# Antibody Fv designs against a helix-hairpin-helix domain-containing protein

The target is a helix-hairpin-helix domain-containing protein from Gammaproteobacteria.

Target sequence: MTLSLGALAATVNINAADAETLSKELKGIGPVKAAAIVEYRKHHGAFSSPDQLTQVEGIGVKLLELNRARIVVREQE

Starting Fv, with heavy (HC) and light (LC) chains each numbered sequentially: VH: EVQLVESGGGLVQPGGSLRLSCAASGFTLEPSLIHWVRQAPGKGLEWVGLIIARYGRAIYDPKFQDRATISADNSKNTAYLQMNSLRAEDTAVYYCARDNYLVIYYWGQGTLVTVSS VL: DIQMTQSPSSLSASVGDRVTITCRASRDIDDDLNWYQQKPGKAPKVLIYYADKLAEGVPSRFSGSGSGTDYTLTISSLQPEDFATYYCLQEFGNLDTFGQGTKVEIK

Structure prediction before any mutation:
């Protein structure tokens, strides 16, 4: 009856996920911000840490902190 | 119950300073994001800035950046707004408010600052 | 800098009327728009967040809509307790900006 493991453990790789996945998995990230994340990494290279998200237009410290636990920059074991 | 109580308002001379307190109860300040918003008499709401209490990191509207400091003392469960070089147009009710990282949801009742000779 | 233009500045309406209030942002804000109600002498209270999501405890006669630069708050059937000033707030990025407010008066 308690099948919420995926929701609590879910993380998203901001270097690999497409815009649709980013907008579904990250709170406060709509289509505009999700596209901006993908465009940022195309032009500036992979994110080396979650903190670099604040360099994406429309993503500030508030949205970073809201999502920090959901964000990885490489796959984890 | 969640509460925020502002204090430290009152009469201040032009050129003076204010230091407002935002005492939190019913929740822990440290994991919270706290906004400061002001409202001049008969006027609309104006966003001043915010602090992420865990890290002590503040963000300001550029209008206030040169003369405002927002801080937090997590051991006292209290946030602060310091403003210097006050002018008559700084007369307002000052609110603090808690953001749940989605929306500014809990508000204090405000404290009035009057800047007058 | 994102500017918010809210209209109308004030309106008068009767109980039962449908009321609409609009906010226009100076750029696409990706639905990062909230609506607040403020009654005289009181702190603001959130009604709507992320353009169309109803805050907990808010009556269902309140609704939000819009996208891009244009957003609307609707009160489907105005009640006497809805006399208040309404504000939009954009939260795109780090900087928040309020609209100038709309005063709603009950006839």
């Amino acid at each position: 009856m308690t099948l919420s493991l995926g929701a609590l453990a879910a993380t998203v790789n901001i270097n690999a996920a497409d815009a649709e996945t980013l907008s579904k998995e990250l709170k406060g990230i709509g289509p505009v911000k999700a596209a901006a994340i993908v465009e940022y990494r195309k032009h500036h290279g992979a994110f080396s840490s979650p903190d670099q998200l604040t360099q994406v237009e429309g993503i500030g410290v508030k949205l970073l902190e809201l999502n920090r636990a959901r964000i990885v920059v490489r796959e984890q074991e | 119950e969640v509460q925020l109580v502002e204090s430290g308002g009152g009469l201040v001379q032009p050129g003076g300073s204010l230091r407002l307190s935002c005492a939190a109860s019913g929740f822990t300040l440290e994991p919270s994001l706290i906004h400061w918003v002001r409202q001049a008499p008969g006027k609309g709401l104006e966003w001043v800035g915010l602090i992420i209490a865990r890290y002590g990191r503040a963000i300001y509207d550029p209008k206030f950046q040169d003369r405002a400091t927002i801080s937090a003392d997590n051991s006292k469960n209290t946030a602060y707004l310091q403003m210097n070089s006050l002018r008559a147009e700084d007369t307002a009710v000052y609110y603090c408010a808690r953001d749940n990282y989605l929306v500014i949801y809990y508000w204090g009742q405000g404290t009035l600052v009057t800047v007058s000779s | 800098d994102i500017q918010m233009t809210q209209s109308p500045s004030s309106l008068s309406a009767s109980v039962g009327d449908r009321v609409t209030i609009t906010c226009r942002a100076s750029r696409d804000i990706d639905d990062d728009l909230n609506w607040y109600q403020q009654k005289p002498g009181k702190a603001p209270k959130v009604l709507i967040y992320y353009a169309d999501k109803l805050a907990e405890g808010v009556p269902s006669r309140f609704s939000g809509s819009g996208s891009g630069t244009d957003y609307t708050l609707t009160i489907s059937s105005l009640q006497p307790e809805d006399f208040a000033t309404y504000y939009c707030l954009q939260e795109f990025g780090n900087l928040d900006t309020f609209g100038q407010g709309t005063k709603v008066e009950i006839k």

All structures and binding outcomes here are computed predictions, not experimental measurements.

## CDR-L1, CDR-L3 and CDR-H2

The first design mutates LC phenylalanine 92 to leucine in CDR-L3, where the ring rests against target Lys33, Glu57 and Gly58. It scores far below the starting Fv, which remains the baseline. No reliable binding mode emerges, perhaps because leucine cannot replace the broad, flat surface of the ring.

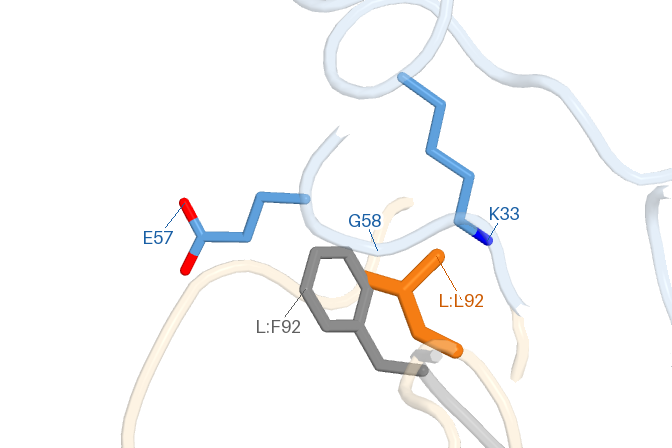
LC phenylalanine 92 to leucine, overlaid on the baseline pose, with the old side chain gray, the new one orange and target Lys33, Glu57 and Gly58 blue. In every panel, a dashed line is a polar contact in that particular model; the text counts only contacts that most of the models share.

In CDR-L1, LC aspartate 30 to tyrosine replaces a residue that hydrogen bonds to the backbone of target Gly30, Val32 and Lys33. The mutation is predicted to impair binding. The Fv's placement becomes uncertain, but a small carboxylate probably suits the exposed amides at the start of this helix better than a bulky phenol does.

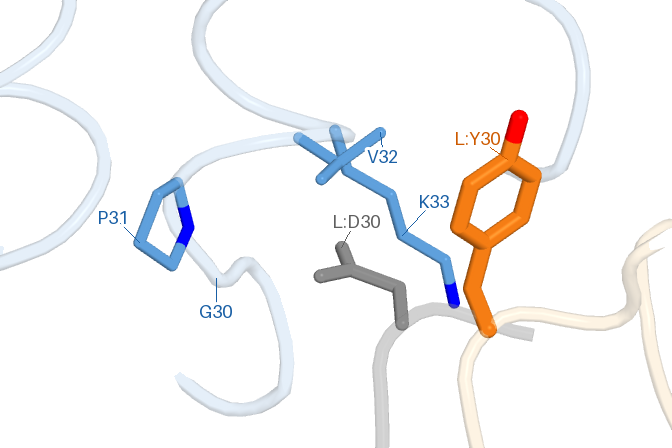
LC aspartate 30 to tyrosine, beside target Gly30, Pro31, Val32 and Lys33.

The next design combines LC arginine 27 to serine with LC phenylalanine 92 to isoleucine. The arginine forms a salt bridge with target Glu57, which the ring also touches. This pair underperforms badly in silico and yields no trustworthy pose. Losing the ring again is a plausible cause, though the missing salt bridge may contribute.

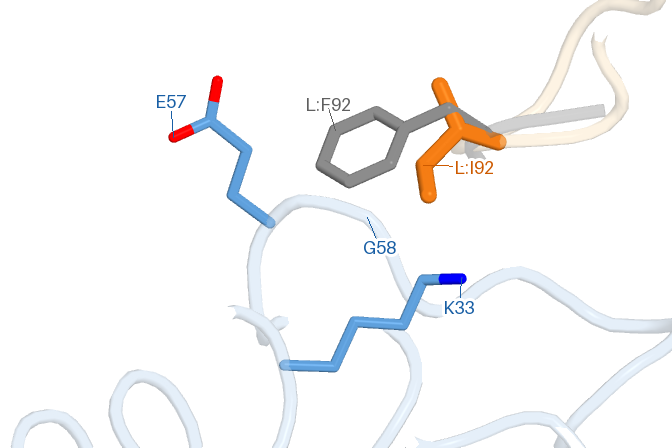
LC phenylalanine 92 to isoleucine, overlaid on the baseline pose near target Lys33, Glu57 and Gly58.

HC isoleucine 52 to methionine alters a CDR-H2 contact with target Val61. It is computed to be strongly unfavorable. The complex is too uncertain to reveal new contacts; possibly this spot suits a compact, branched side chain better than a long, flexible one.

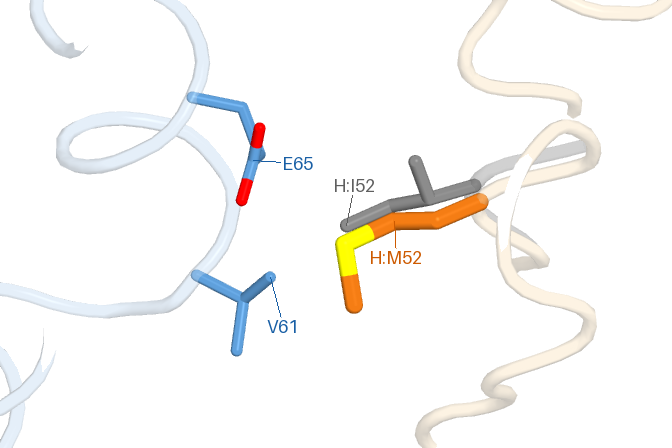
HC isoleucine 52 to methionine, overlaid on the baseline pose near target Val61 and Glu65.

## Around target Lys62, Lys33 and Val61

LC glutamate 91 to aspartate shortens a CDR-L3 side chain that forms a salt bridge with target Lys62. The modelled interface improves, and this design becomes the baseline. The salt bridge persists, so the contacts alone do not explain the gain. The shorter acid may hold the lysine at less cost in flexibility.

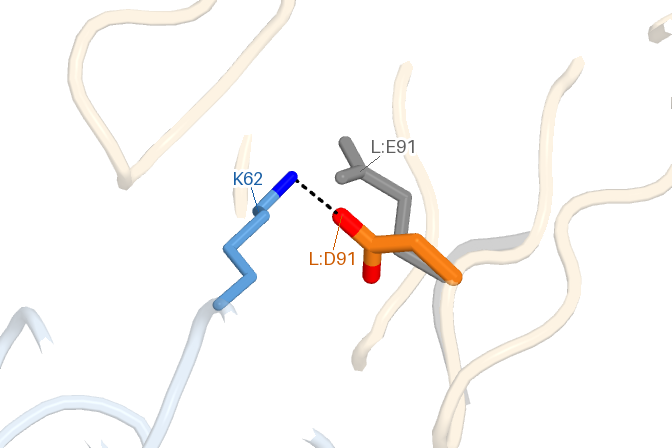
LC glutamate 91 to aspartate, next to target Lys62.

HC leucine 50 to phenylalanine comes together with LC aspartate 32 to leucine. The original leucine only grazes target Val61, while the aspartate pairs with target Lys33. The design scores below the baseline. HC Phe50 sits against Val61 and LC Asp91 packs onto target Lys62, but LC Leu32 merely brushes target Gly28, Lys33 and Leu63. The lost salt bridge may outweigh the added packing, although neither mutation is tested alone.

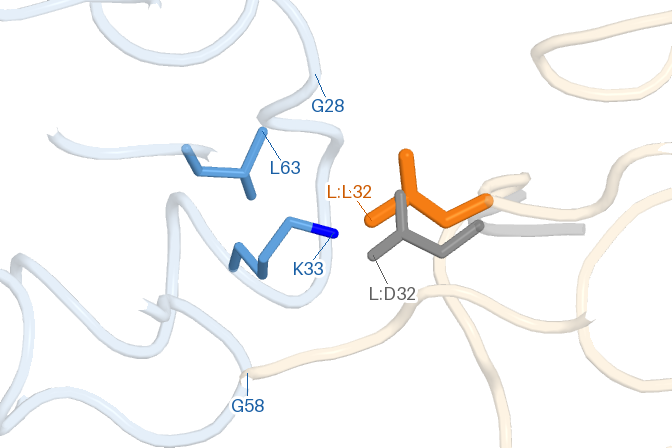
LC aspartate 32 to leucine, among target Gly28, Lys33, Gly58 and Leu63.

Within CDR-H2, HC isoleucine 52 to valine is paired with HC alanine 53 to proline. The isoleucine touches target Val61, and the alanine has no consistent partner. Predicted binding is essentially unchanged, so the baseline stays. Valine keeps the Val61 contact, and proline gains no lasting one. Unlike methionine, valine shares isoleucine's branching near the backbone, which may be why it is tolerated.

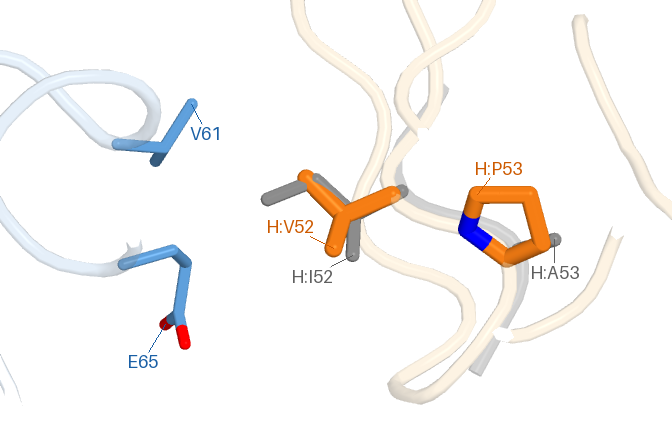
HC isoleucine 52 to valine and HC alanine 53 to proline, with target Val61 and Glu65.

## The target helix from Val61 to Arg68

HC tyrosine 101 to glutamate changes a CDR-H3 residue lying across target Lys62, Glu65 and Leu66. The modelled interface deteriorates sharply. Glutamate retains only Leu66, and although HC Ile52 now reaches Glu65, HC Leu102 loses Leu66 and LC Tyr50 loses target Gly28. The likely costs are reduced coverage of the helix and a negative charge near Glu65.

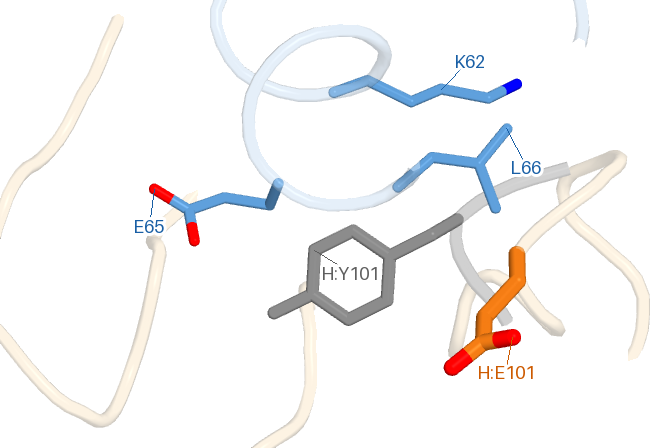
HC tyrosine 101 to glutamate, facing target Lys62, Glu65 and Leu66.

At the start of that helix, LC asparagine 94 to tryptophan replaces a hydrogen bond partner of the target Val61 backbone. The design scores far below the baseline and cannot be placed with confidence. An indole is probably too large for this close approach and cannot reproduce the amide's hydrogen bonding.

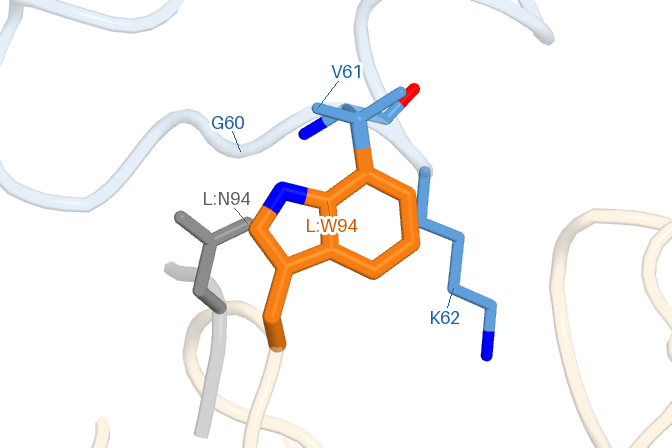
LC asparagine 94 to tryptophan, near target Gly60, Val61 and Lys62.

Another design joins HC tyrosine 55 to arginine with LC aspartate 96 to glutamate. The tyrosine leans on target Glu65, whereas the aspartate makes no stable target contact. The pair outperforms the baseline in silico, and both mutations are carried forward. HC Arg55 keeps the packing and adds a salt bridge to Glu65, despite the like charge of target Arg68 nearby. The longer LC Glu96 reaches target Lys62 to form another. Either new charge pair, or both, could account for the gain.

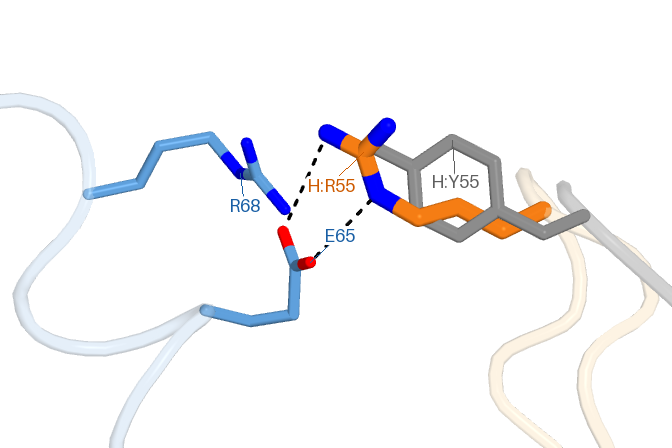
HC tyrosine 55 to arginine, with target Glu65 and Arg68.

On this baseline, HC tyrosine 101 to proline exchanges the aromatic ring that spans target Lys62, Glu65 and Leu66. It is computed to be unfavorable. Proline touches only Leu66, which suggests that it is too short to cover this face of the helix.

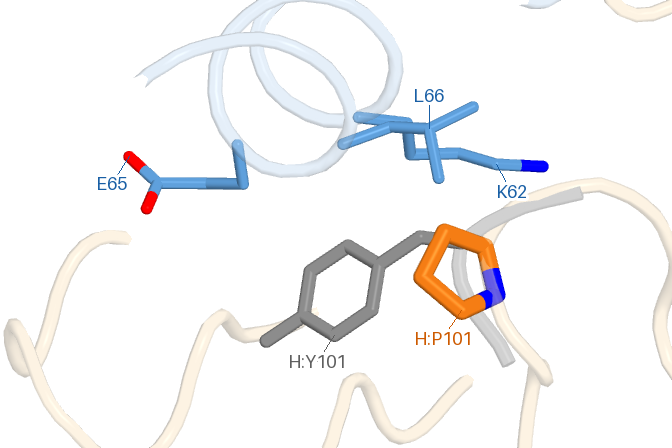
HC tyrosine 101 to proline, beside target Lys62, Glu65 and Leu66.

HC tyrosine 101 to glutamate then recurs in the updated background, where the ring has the same partners. It is again predicted to impair binding severely. Only its contact with target Leu66 survives, and LC Asp30 loses its hydrogen bond to target Val32. Glutamate falls further than proline with the same remaining contact, consistent with an added penalty for charge.

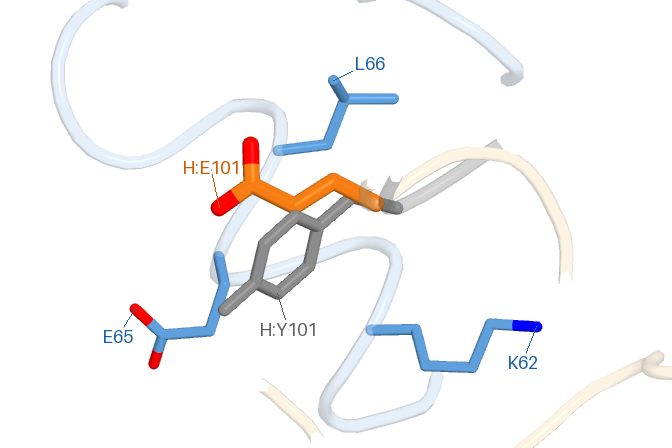
HC tyrosine 101 to glutamate, shown with target Lys62, Glu65 and Leu66.

Combining HC isoleucine 52 to valine with HC tyrosine 101 to proline alters both the contact with target Val61 and the ring over the helix. The design underperforms in silico. Valine touches target Val61 and Glu65, and HC Arg55 meets target Arg68, but proline again reaches only target Leu66. The result resembles that of proline alone, pointing to the missing tyrosine.

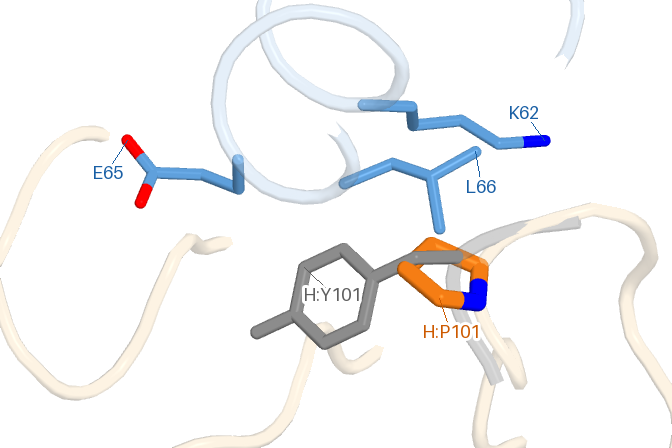
HC tyrosine 101 to proline in the paired design, with target Lys62, Glu65 and Leu66.

## The target segment from Glu57 to Leu63

HC tyrosine 101 to phenylalanine accompanies LC phenylalanine 92 to glycine. In the baseline, the tyrosine covers the helix and the LC ring contacts target Val32, Lys33, Glu57 and Gly58. The modelled interface deteriorates greatly. HC Phe101 preserves the tyrosine's contacts, while LC Gly92 trades the ring's packing for a backbone hydrogen bond to target Gly60. LC Gly93 also loses its bond to target Gly58, and LC Glu96 its salt bridge to target Lys62. Glycine is the likelier cause, though the two mutations are not separated.

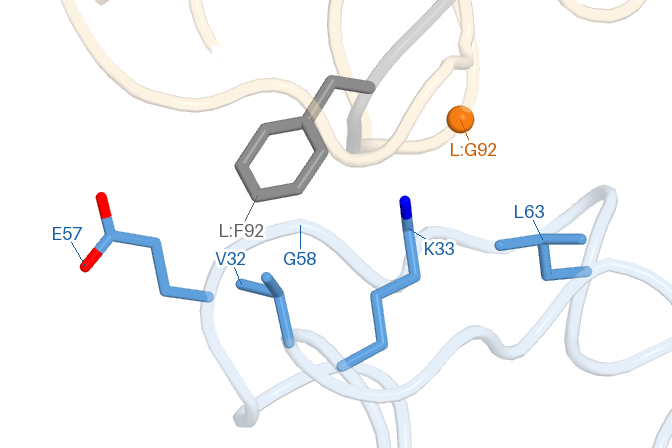
LC phenylalanine 92 to glycine, among target Val32, Lys33, Glu57, Gly58 and Leu63.

Next along the loop, LC glycine 93 to proline changes a residue whose backbone hydrogen bonds to that of target Gly58. The design scores far below the baseline, with no dependable binding geometry. Proline lacks an amide hydrogen and restricts the backbone, and either property could disrupt this pairing.

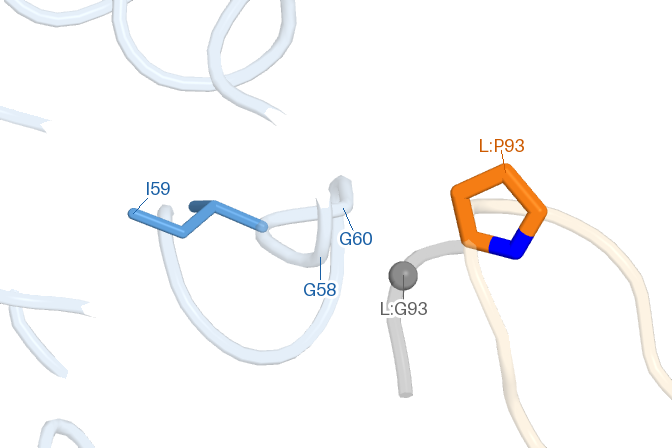
LC glycine 93 to proline, opposite target Gly58, Ile59 and Gly60.

HC arginine 57 to lysine swaps a CDR-H2 side chain that lies against target Val61. The design scores about level with the baseline and is not carried forward. Lysine keeps that contact, while HC Ile52 picks up target Glu65 and HC Arg55 touches target Arg68. The aliphatic stem of either basic residue probably serves Val61 equally well.

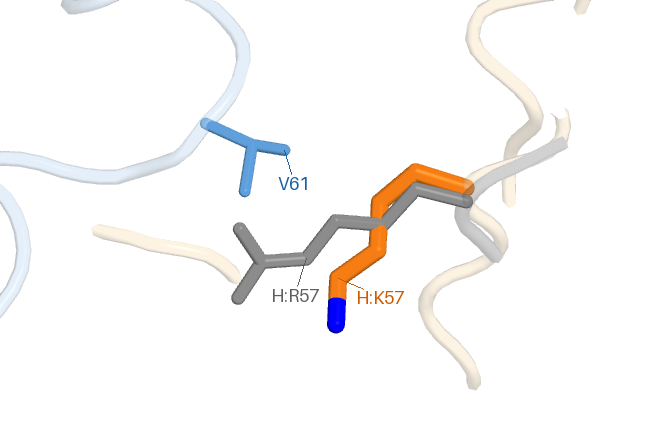
HC arginine 57 to lysine, next to target Val61.

LC glycine 93 to asparagine adds a polar side chain where the backbone pairs with target Gly58. This is computed to be highly unfavorable. Asparagine touches Gly58 without making the backbone bond, and LC Asp30 loses its bond to target Val32. Together with the proline result, this suggests that the loop needs glycine's small size or conformational freedom.

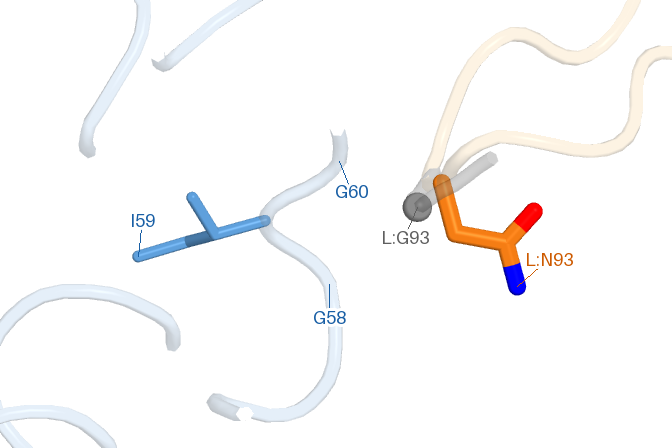
LC glycine 93 to asparagine, alongside target Gly58, Ile59 and Gly60.

LC aspartate 91 to tryptophan replaces an acid that both touches target Lys62 and pairs with its charge. Predicted binding stays about the same, and the baseline keeps aspartate. Tryptophan settles against target Leu63, while HC Leu50, Ile52 and Arg55 gain contacts with target Lys62, Glu65 and Arg68, respectively. HC Asp99 loses its packing on Lys62, and LC Asp30 releases target Gly30. New packing may offset these losses, especially as HC Asp99 and LC Glu96 still balance the lysine's charge.

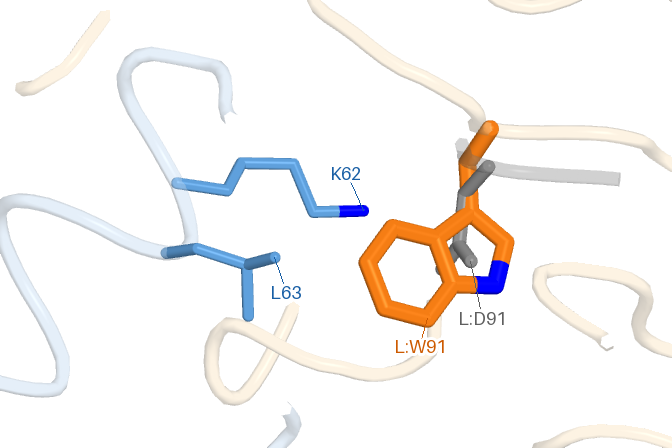
LC aspartate 91 to tryptophan, with target Lys62 and Leu63.

## The whole interface

The best design carries LC glutamate 91 to aspartate, HC tyrosine 55 to arginine and LC aspartate 96 to glutamate. It scores far above the starting Fv, and its interface is predicted with moderate confidence.

Final sequence: VH: EVQLVESGGGLVQPGGSLRLSCAASGFTLEPSLIHWVRQAPGKGLEWVGLIIARRGRAIYDPKFQDRATISADNSKNTAYLQMNSLRAEDTAVYYCARDNYLVIYYWGQGTLVTVSS VL: DIQMTQSPSSLSASVGDRVTITCRASRDIDDDLNWYQQKPGKAPKVLIYYADKLAEGVPSRFSGSGSGTDYTLTISSLQPEDFATYYCLQDFGNLETFGQGTKVEIK

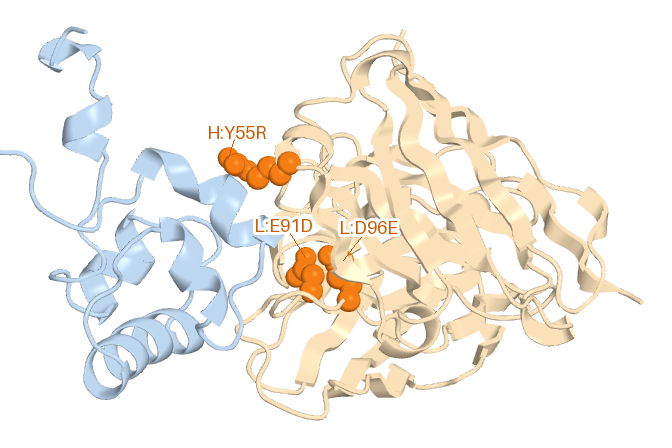
The final complex, with the target pale blue, the binder pale orange and side chains that differ from the start as orange spheres.

Along the target's Glu57 to Val61 stretch, the predictions favor a closely fitted CDR-L3: an aromatic ring at LC 92, glycine at LC 93 and a small hydrogen bonding residue such as asparagine at LC 94. Near target Lys33 they favor aspartate at LC 30 and, less certainly, at LC 32.

On the helix that begins at target Val61, they favor an aromatic residue at HC 101 and isoleucine or valine at HC 52. The best modelled arrangement surrounds target Lys62 with HC Asp99, LC Asp91 and LC Glu96, and offers HC Arg55 to target Glu65. In that setting, LC 91 also tolerates tryptophan and HC 57 accepts lysine.

The predictions argue against smaller, nonaromatic residues at LC 92, replacing LC Gly93, bulky rings at LC 30 or LC 94, methionine at HC 52, and proline or especially glutamate at HC 101.